Scientist: The target is a HEPN AbiU2-like domain-containing protein from Rhodobacterales.

Target sequence: MSDRSSCLNLIGDIAVRWSEVEANLRELLWLYVGTDRPTFDLLFGRSSGDHVEKMLRKVVMAKEIDKIAQGDAIEALSRCKTIRDNRNTILHKMRSDHVDDAASLFPKLVATQESLISYAEALSACKINLSQFVARRDAVETPDGEDEAPDAHERVPTYEPINWPPKGSRIEIEVT

Starting minibinder: MAVIFERRTNPQGYTYTLTAEDIPDYPDGIPRVLVTVTVENPDGLTRTSKPMIKRKKWLERRLAR

A model of the two together, with the target as the first chain:
């Protein structure tokens, strides 16, 4: 009974944290698509999380010329795939199997929740860092049509990458 | 003395404020300015960039557009 209640609490926390992840990935997609909010919502408001991730990878590769910033965005996407797959696997198993299997899955639930929390916090920081960087870069853009020779003394905005947590392993659930 | 010369909000709701300050000329004789960007998130949190260096001609052309 208490072990089942603990599992349900972990499942609830996983769901909340996953919603935060999905929101931040949509915000990053919006950042790089670059439209007003109503237009973005019209185009992507009903897109699945998987579609958002695929589109975000495409627009980041097409639009983010700073390789360090691009690397953080791609790292966020790479980690998201593993976290999503682990979440889907354990939640599907919990829904499909009998209640007595929940206790055997508890360590994997804990590992999934811990990885998701760490990832969600890092993704939130990454979203802020990328949003700030893009705003700074746009703020100091050179006007179009200018023929301007390079300036060795010019200092321009730099992107500071976040410290990603250690990558989590793929969680496997064995069937008997 | 640093003075604000631009304040704009982008489509994502981030508001930037640009500040420019005169600095002594470099040995090449080309005038430059120290530019600082402060970016405010939609929720009010702000960050200020490390100072950037731009040619004063860049600032003059921004002000003229």
């Amino acid at each position: 009974m208490s072990d089942r209640s603990s599992c349900l609490n972990l499942i609830g926390d996983i769901a909340v944290r996953w919603s935060e992840v999905e929101a931040n990935l949509r915000e990053l997609l919006w950042l790089y698509v670059g439209t007003d909010r109503p237009t973005f919502d019209l185009l992507f408001g009903r897109s699945s999380g998987d579609h958002v991730e695929k589109m975000l990878r495409k627009v980041v590769m097409a639009k983010e010329i700073d390789k360090i910033a691009q690397g953080d965005a791609i790292e966020a996407l790479s980690r998201c795939k593993t976290i999503r797959d682990n979440r889907n696997t354990i939640l599907h198993k919990m829904r499909s199997d009998h209640v007595d299997d929940a206790a055997s899955l508890f360590p994997k639930l804990v590992a999934t929740q811990e990885s998701l929390i760490s990832y969600a916090e890092a993704l939130s920081a990454c979203k802020i860092n990328l949003s700030q960087f893009v705003a700074r870069r746009d703020a100091v853009e050179t006007p179009d049509g200018e023929d301007e020779a390079p300036d060795a003394h010019e200092r321009v905005p730099t992107y500071e990458p976040i410290n990603w947590p250690p990558k989590g392993s793929r969680i496997e659930i064995e069937v008997t | 003395m640093a003075v604000i010369f631009e304040r704009r909000t982008n489509p994502q709701g981030y508001t930037y404020t640009l500040t420019a300050e005169d600095i002594p000329d470099y040995p090449d004789g080309i005038p430059r300015v120290l530019v600082t960007v402060t970016v405010e998130n939609p929720d009010g949190l702000t960050r200020t960039s490390k100072p950037m260096i731009k040619r004063k001609k860049w600032l003059e052309r921004r002000l003229a557009r």

Colleague: All structures and outcomes here are computed predictions, untested by experiment.

Scientist: How does Q12E alter the way the binder recognises the target?

Colleague: Predicted recognition worsens sharply. The binder's loop residue Q12 rests against target W30 and hydrogen-bonds to the T35 backbone, while the variant has no reliable pose. Glutamate lacks glutamine's amide donor, which that bond may need.

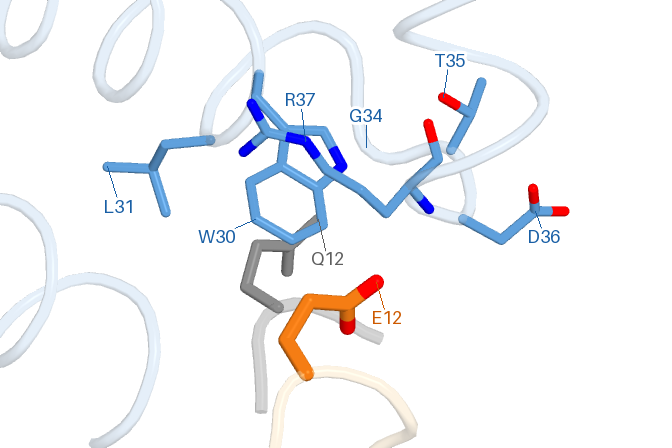
Q12E overlaid on the earlier pose, with the old side chain gray, the new one orange, and target residues including W30 and T35 blue. Only one of the repeated predictions is pictured each time, with dashes for its possible hydrogen bonds; the text follows the consensus of the predictions, so the two can differ.

Scientist: Is the P11I variant predicted to bind more strongly?

Colleague: No, predicted binding is much weaker. Binder P11 only grazes target W30 and T35, yet isoleucine leaves the binding position uncertain. Proline's rigidity may shape the loop that presents Q12.

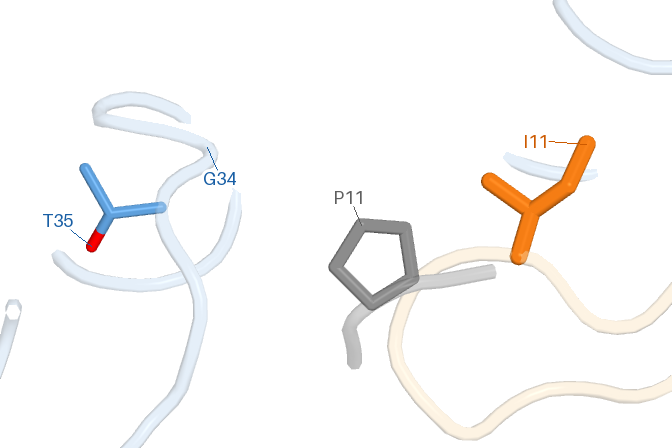
P11I overlaid on the earlier pose, near target G34 and T35.

Scientist: I'm tempted to drop P51D. Would I miss a better predicted binder?

Colleague: No, drop it; predicted binding falls steeply. Binder P51 makes a backbone hydrogen bond to target R155, and aspartate yields no dependable complex. Aspartate still has a backbone carbonyl, so the trouble may be loop shape.

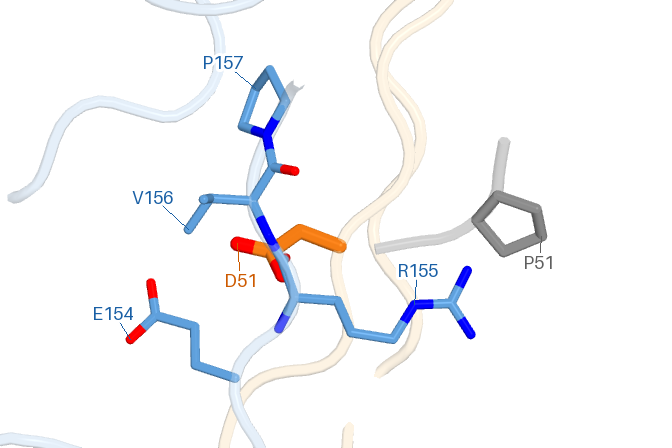
P51D overlaid on the earlier pose, near target E154 and R155.

Scientist: What does P51F do to recognition?

Colleague: Predicted recognition is far poorer, with no trustworthy pose in which to check the bond to target R155. Both a charged and an aromatic replacement fare badly, suggesting that proline's constrained backbone matters here.

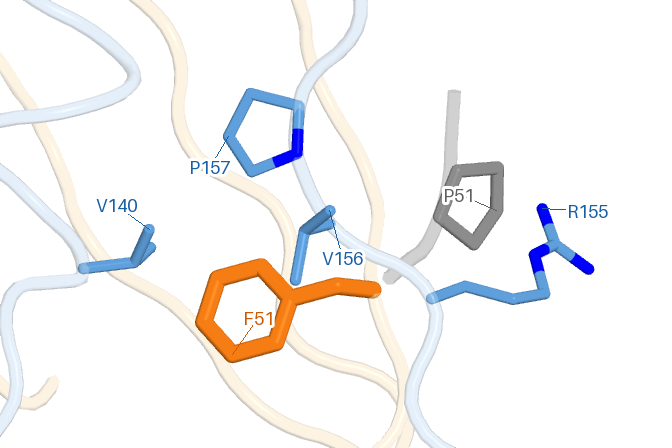
P51F overlaid on the earlier pose, near target V140, R155 and P157.

Scientist: Is R61Y expected to be a stronger binder?

Colleague: No, it's expected to be far weaker. R61, on the binder's helix, lies against target E146 and forms a salt bridge with it. Neutral tyrosine cannot supply that pairing, which may be why the variant has no settled placement.

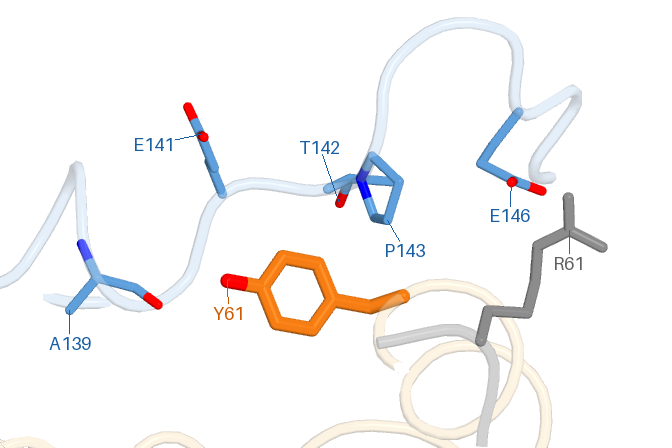
R61Y overlaid on the earlier pose, near target P143 and E146.

Scientist: Would skipping R47S mean missing an improvement?

Colleague: No, predicted binding declines. R47, on the binder's fourth strand, hydrogen-bonds to target N129 and leans on Q132. Serine bonds to target Q132 and R136 instead, but binder V39 and N41 lose their hydrogen bonds to Q132. New contacts with target A135, D138 and A139 apparently don't compensate.

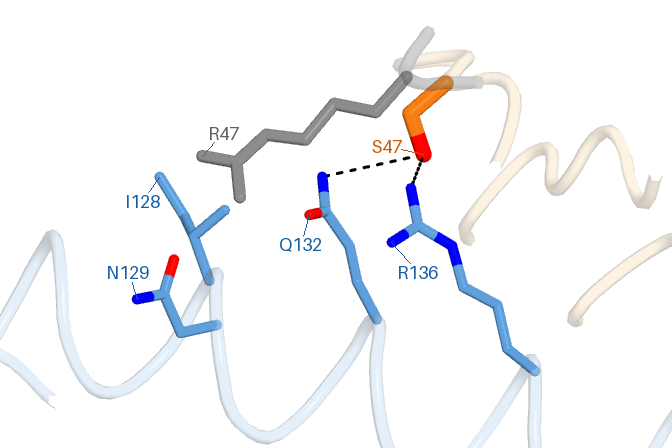
R47S with target N129, Q132 and R136.

Scientist: How does K54N affect recognition?

Colleague: It worsens greatly in the prediction. K54, on the binder's fifth strand, touches target V140 and salt-bridges to E154. The variant cannot be placed reliably; short, neutral asparagine probably lacks both the reach and the charge.

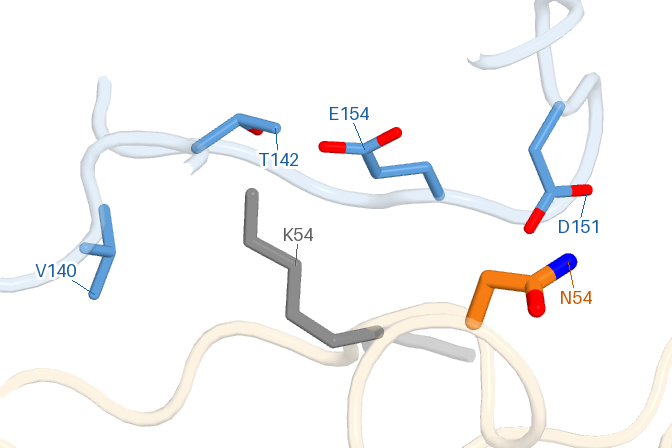
K54N overlaid on the earlier pose, near target V140 and E154.

Scientist: Does D28L strengthen predicted binding?

Colleague: No, it's predicted to be much weaker, with no convincing bound arrangement. The binder's loop residue D28 only brushes target H153, so the contacts don't explain the loss.

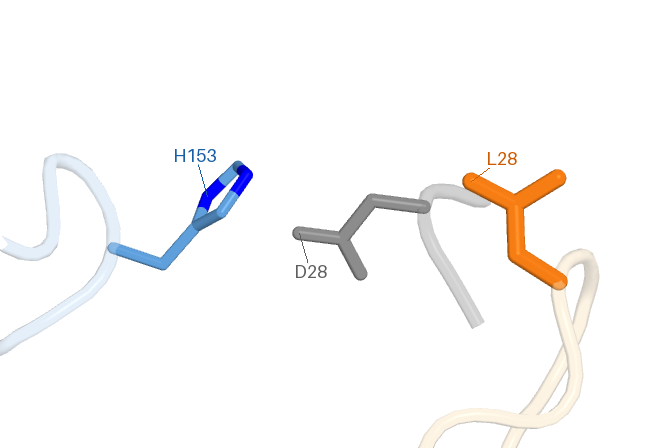
D28L overlaid on the earlier pose, near target H153.

Scientist: If I leave out S49Q, do I lose a better candidate?

Colleague: No, computed binding drops heavily. The binder's loop residue S49 scarcely meets target R136, and glutamine leaves the pose unresolved. A longer side chain might crowd this spot, though the contacts don't establish that.

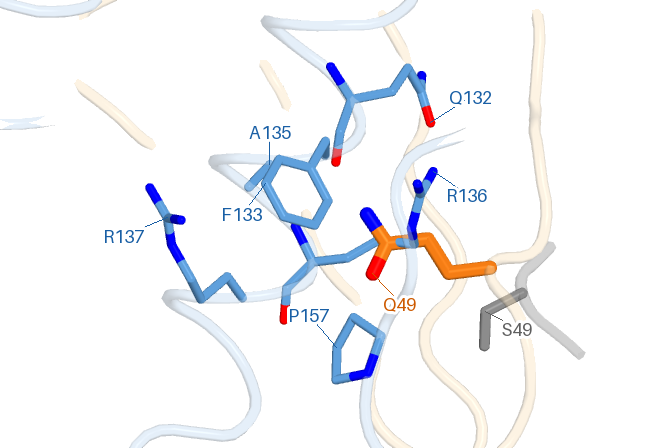
S49Q overlaid on the earlier pose, near target Q132, R136 and P157.

Scientist: How does recognition respond to R55H?

Colleague: It's predicted to be far worse. R55, on the binder's fifth strand, salt-bridges to target E148, bonds to the A149 backbone and touches D151. Histidine touches and hydrogen-bonds to D151 alone. The binder shifts, losing contacts that include the backbone pairing of its I53 with target R155. This acidic loop seems to prefer a long, positive side chain.

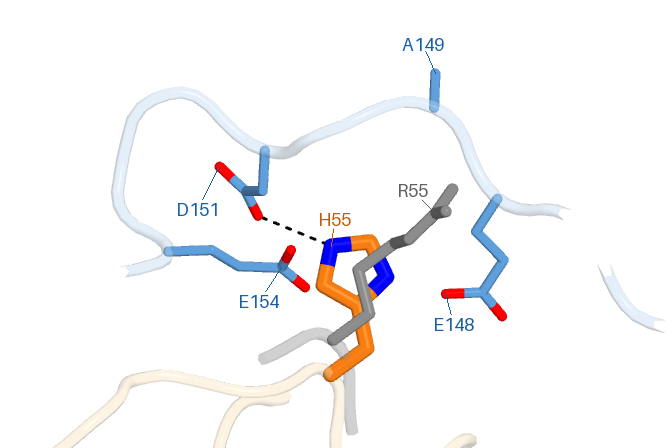
R55H with target E148, A149 and D151.

Scientist: Is V39D a stronger binder in the predictions?

Colleague: No, it's modelled as much weaker. V39, on the binder's third strand, sits against target Q132 and A135, its backbone bonding to Q132. Aspartate still bonds to Q132 and gains a salt bridge to target R136, but loses A135, while hydrogen bonds from binder N41 to target Q132 and binder R62 to target E141 disappear. Partly burying a charge probably costs more than the bridge returns.

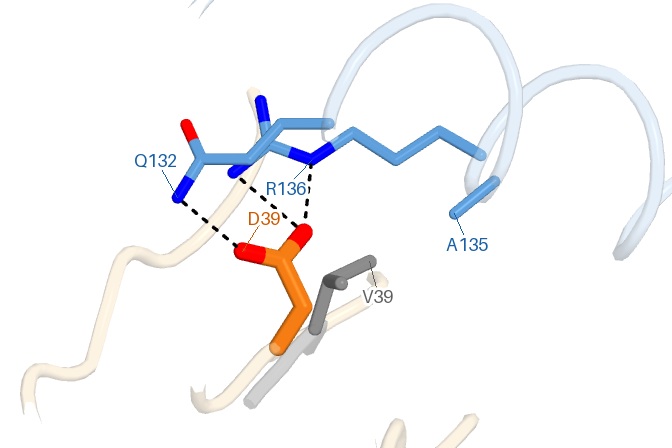
V39D with target Q132, A135 and R136.

Scientist: I'm inclined to cut R47L. Would I be passing up a gain?

Colleague: No, expected binding declines. Leucine keeps the contact with target Q132 but cannot hydrogen-bond to N129, although binder S49 now meets target R136. Serine also loses the N129 bond, so arginine's combination of length and a polar tip may matter.

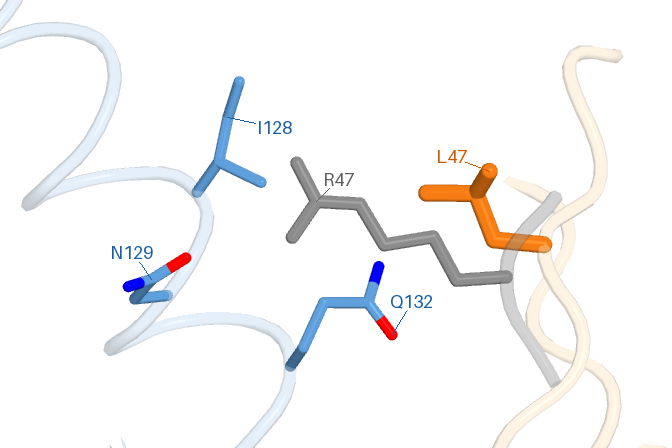
R47L with target I128, N129 and Q132.

Scientist: What happens to recognition with Q12N?

Colleague: Predicted recognition worsens. Asparagine stays against target W30 but loses the T35 backbone bond, and the binder also loses the N41 bond to target Q132 and the R62 bond to target E141. Together with Q12E, this suggests the position needs both an amide and glutamine's reach.

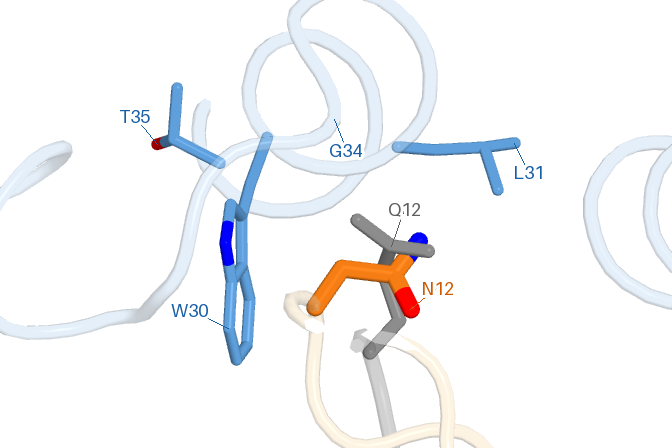
Q12N with target W30, G34 and T35.

Scientist: Is Y26A predicted to bind more tightly?

Colleague: Yes, predicted binding is stronger, and it replaces the starting design as the running best. Alanine in this binder loop touches target H153, as tyrosine does. Elsewhere, binder Q12 gains a bond to the target's W30 backbone and contact with G34, and binder N41 bonds to target S131, though binder R55 loses its bridge to target E148. Removing the ring may let the binder settle better.

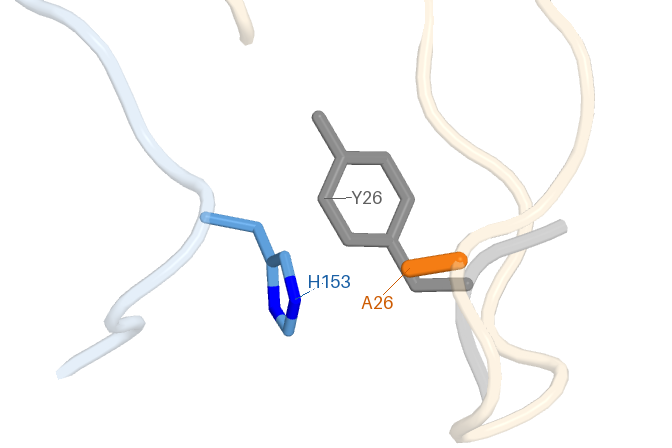
Y26A with target H153.

Scientist: Suppose I drop L45Q, made on top of Y26A. Am I missing an improvement?

Colleague: No, predicted binding falls below the running best. L45, on the binder's fourth strand, rests on target I128, whereas glutamine finds no lasting contact. Binder Q12 also loses its bond to target T35. A polar amide is probably a poor partner for the hydrophobic isoleucine.

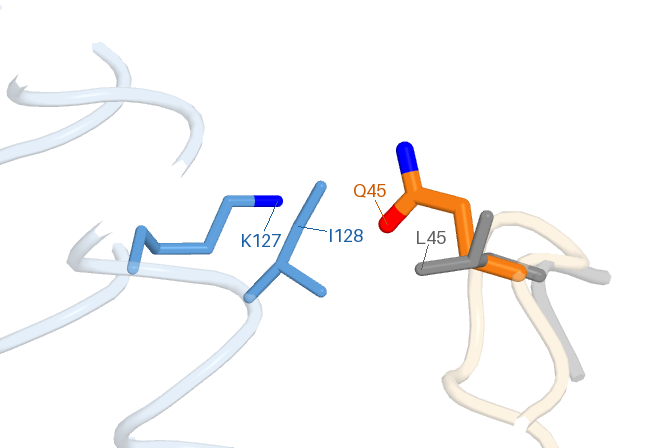
L45Q with target K127 and I128.

Scientist: How does adding M52Y to the running best alter recognition?

Colleague: Predicted recognition improves, so the change is carried forward. M52, on the binder's fifth strand, nestles against target V140, V156 and P157. Tyrosine keeps those partners and also touches and hydrogen-bonds to target R136. Binder K50 gains contact with target P157, while binder S49 leaves R136. The ring plausibly suits the nonpolar patch, and the hydroxyl its polar edge.

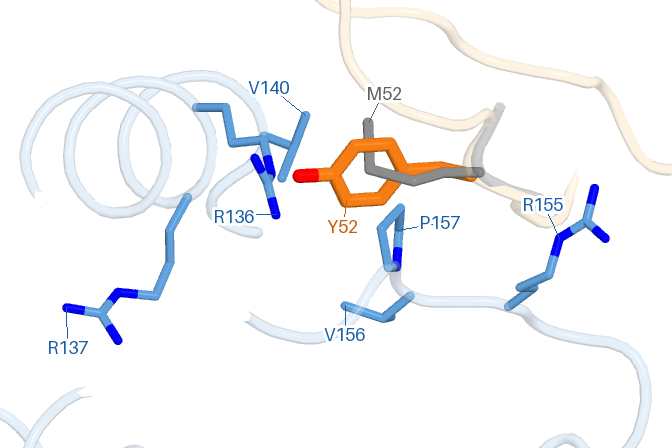
M52Y with target R136, V140, V156 and P157.

Scientist: Does adding R8V give a stronger predicted binder?

Colleague: No, predicted binding is far weaker than for the running best, and no credible pose emerges. R8, on the binder's first strand, only skims target D138 and A139. Lost attraction to the acidic surface is possible, but the contacts leave the cause open.

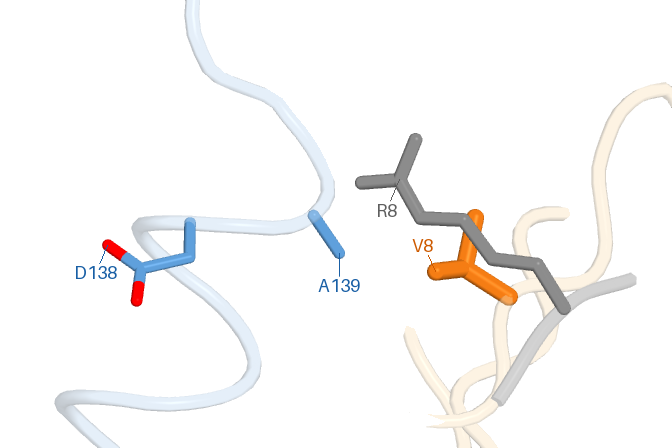
R8V overlaid on the earlier pose, near target D138 and A139.

Scientist: Which design is best overall?

Colleague: The one carrying Y26A and M52Y. It has a confidently modelled interface and is predicted to be far better than the start.

Final sequence: MAVIFERRTNPQGYTYTLTAEDIPDAPDGIPRVLVTVTVENPDGLTRTSKPYIKRKKWLERRLAR

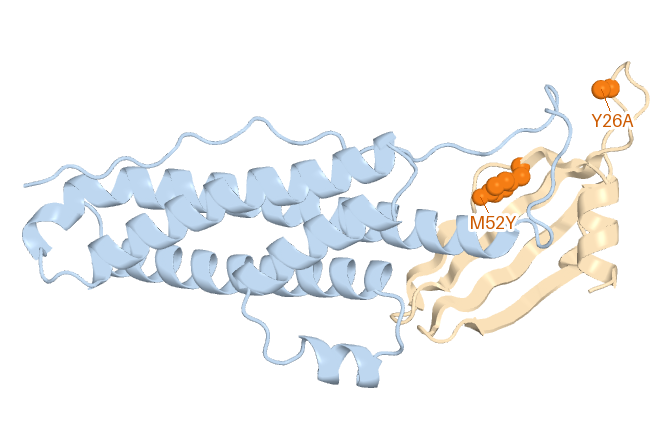
The final complex, with the target pale blue, the binder pale orange, and the Y26A and M52Y side chains as orange spheres.

Scientist: What does this target want from a binder?

Colleague: The predictions favor glutamine at binder position 12, reaching the target backbone at W30 and T35. Along the target's helical face, they favor nonpolar binder residues, V39 against A135 and L45 against I128, with binder N41 and R47 engaging target Q132. Tyrosine suits position 52, spanning target R136, V140, V156 and P157, while a small alanine at 26 suffices beside target H153. Long, positive side chains at 54 and 55 meet target E154 and D151, flanking the backbone pairing of binder I53 with target R155.

The predictions also favor keeping the binder's P11, P51 and R61, along with R8, D28 and S49 despite their light contacts. They argue against a negative charge at 12 or 39, a polar residue at 45, and shorter side chains at 12, 47, 54 or 55.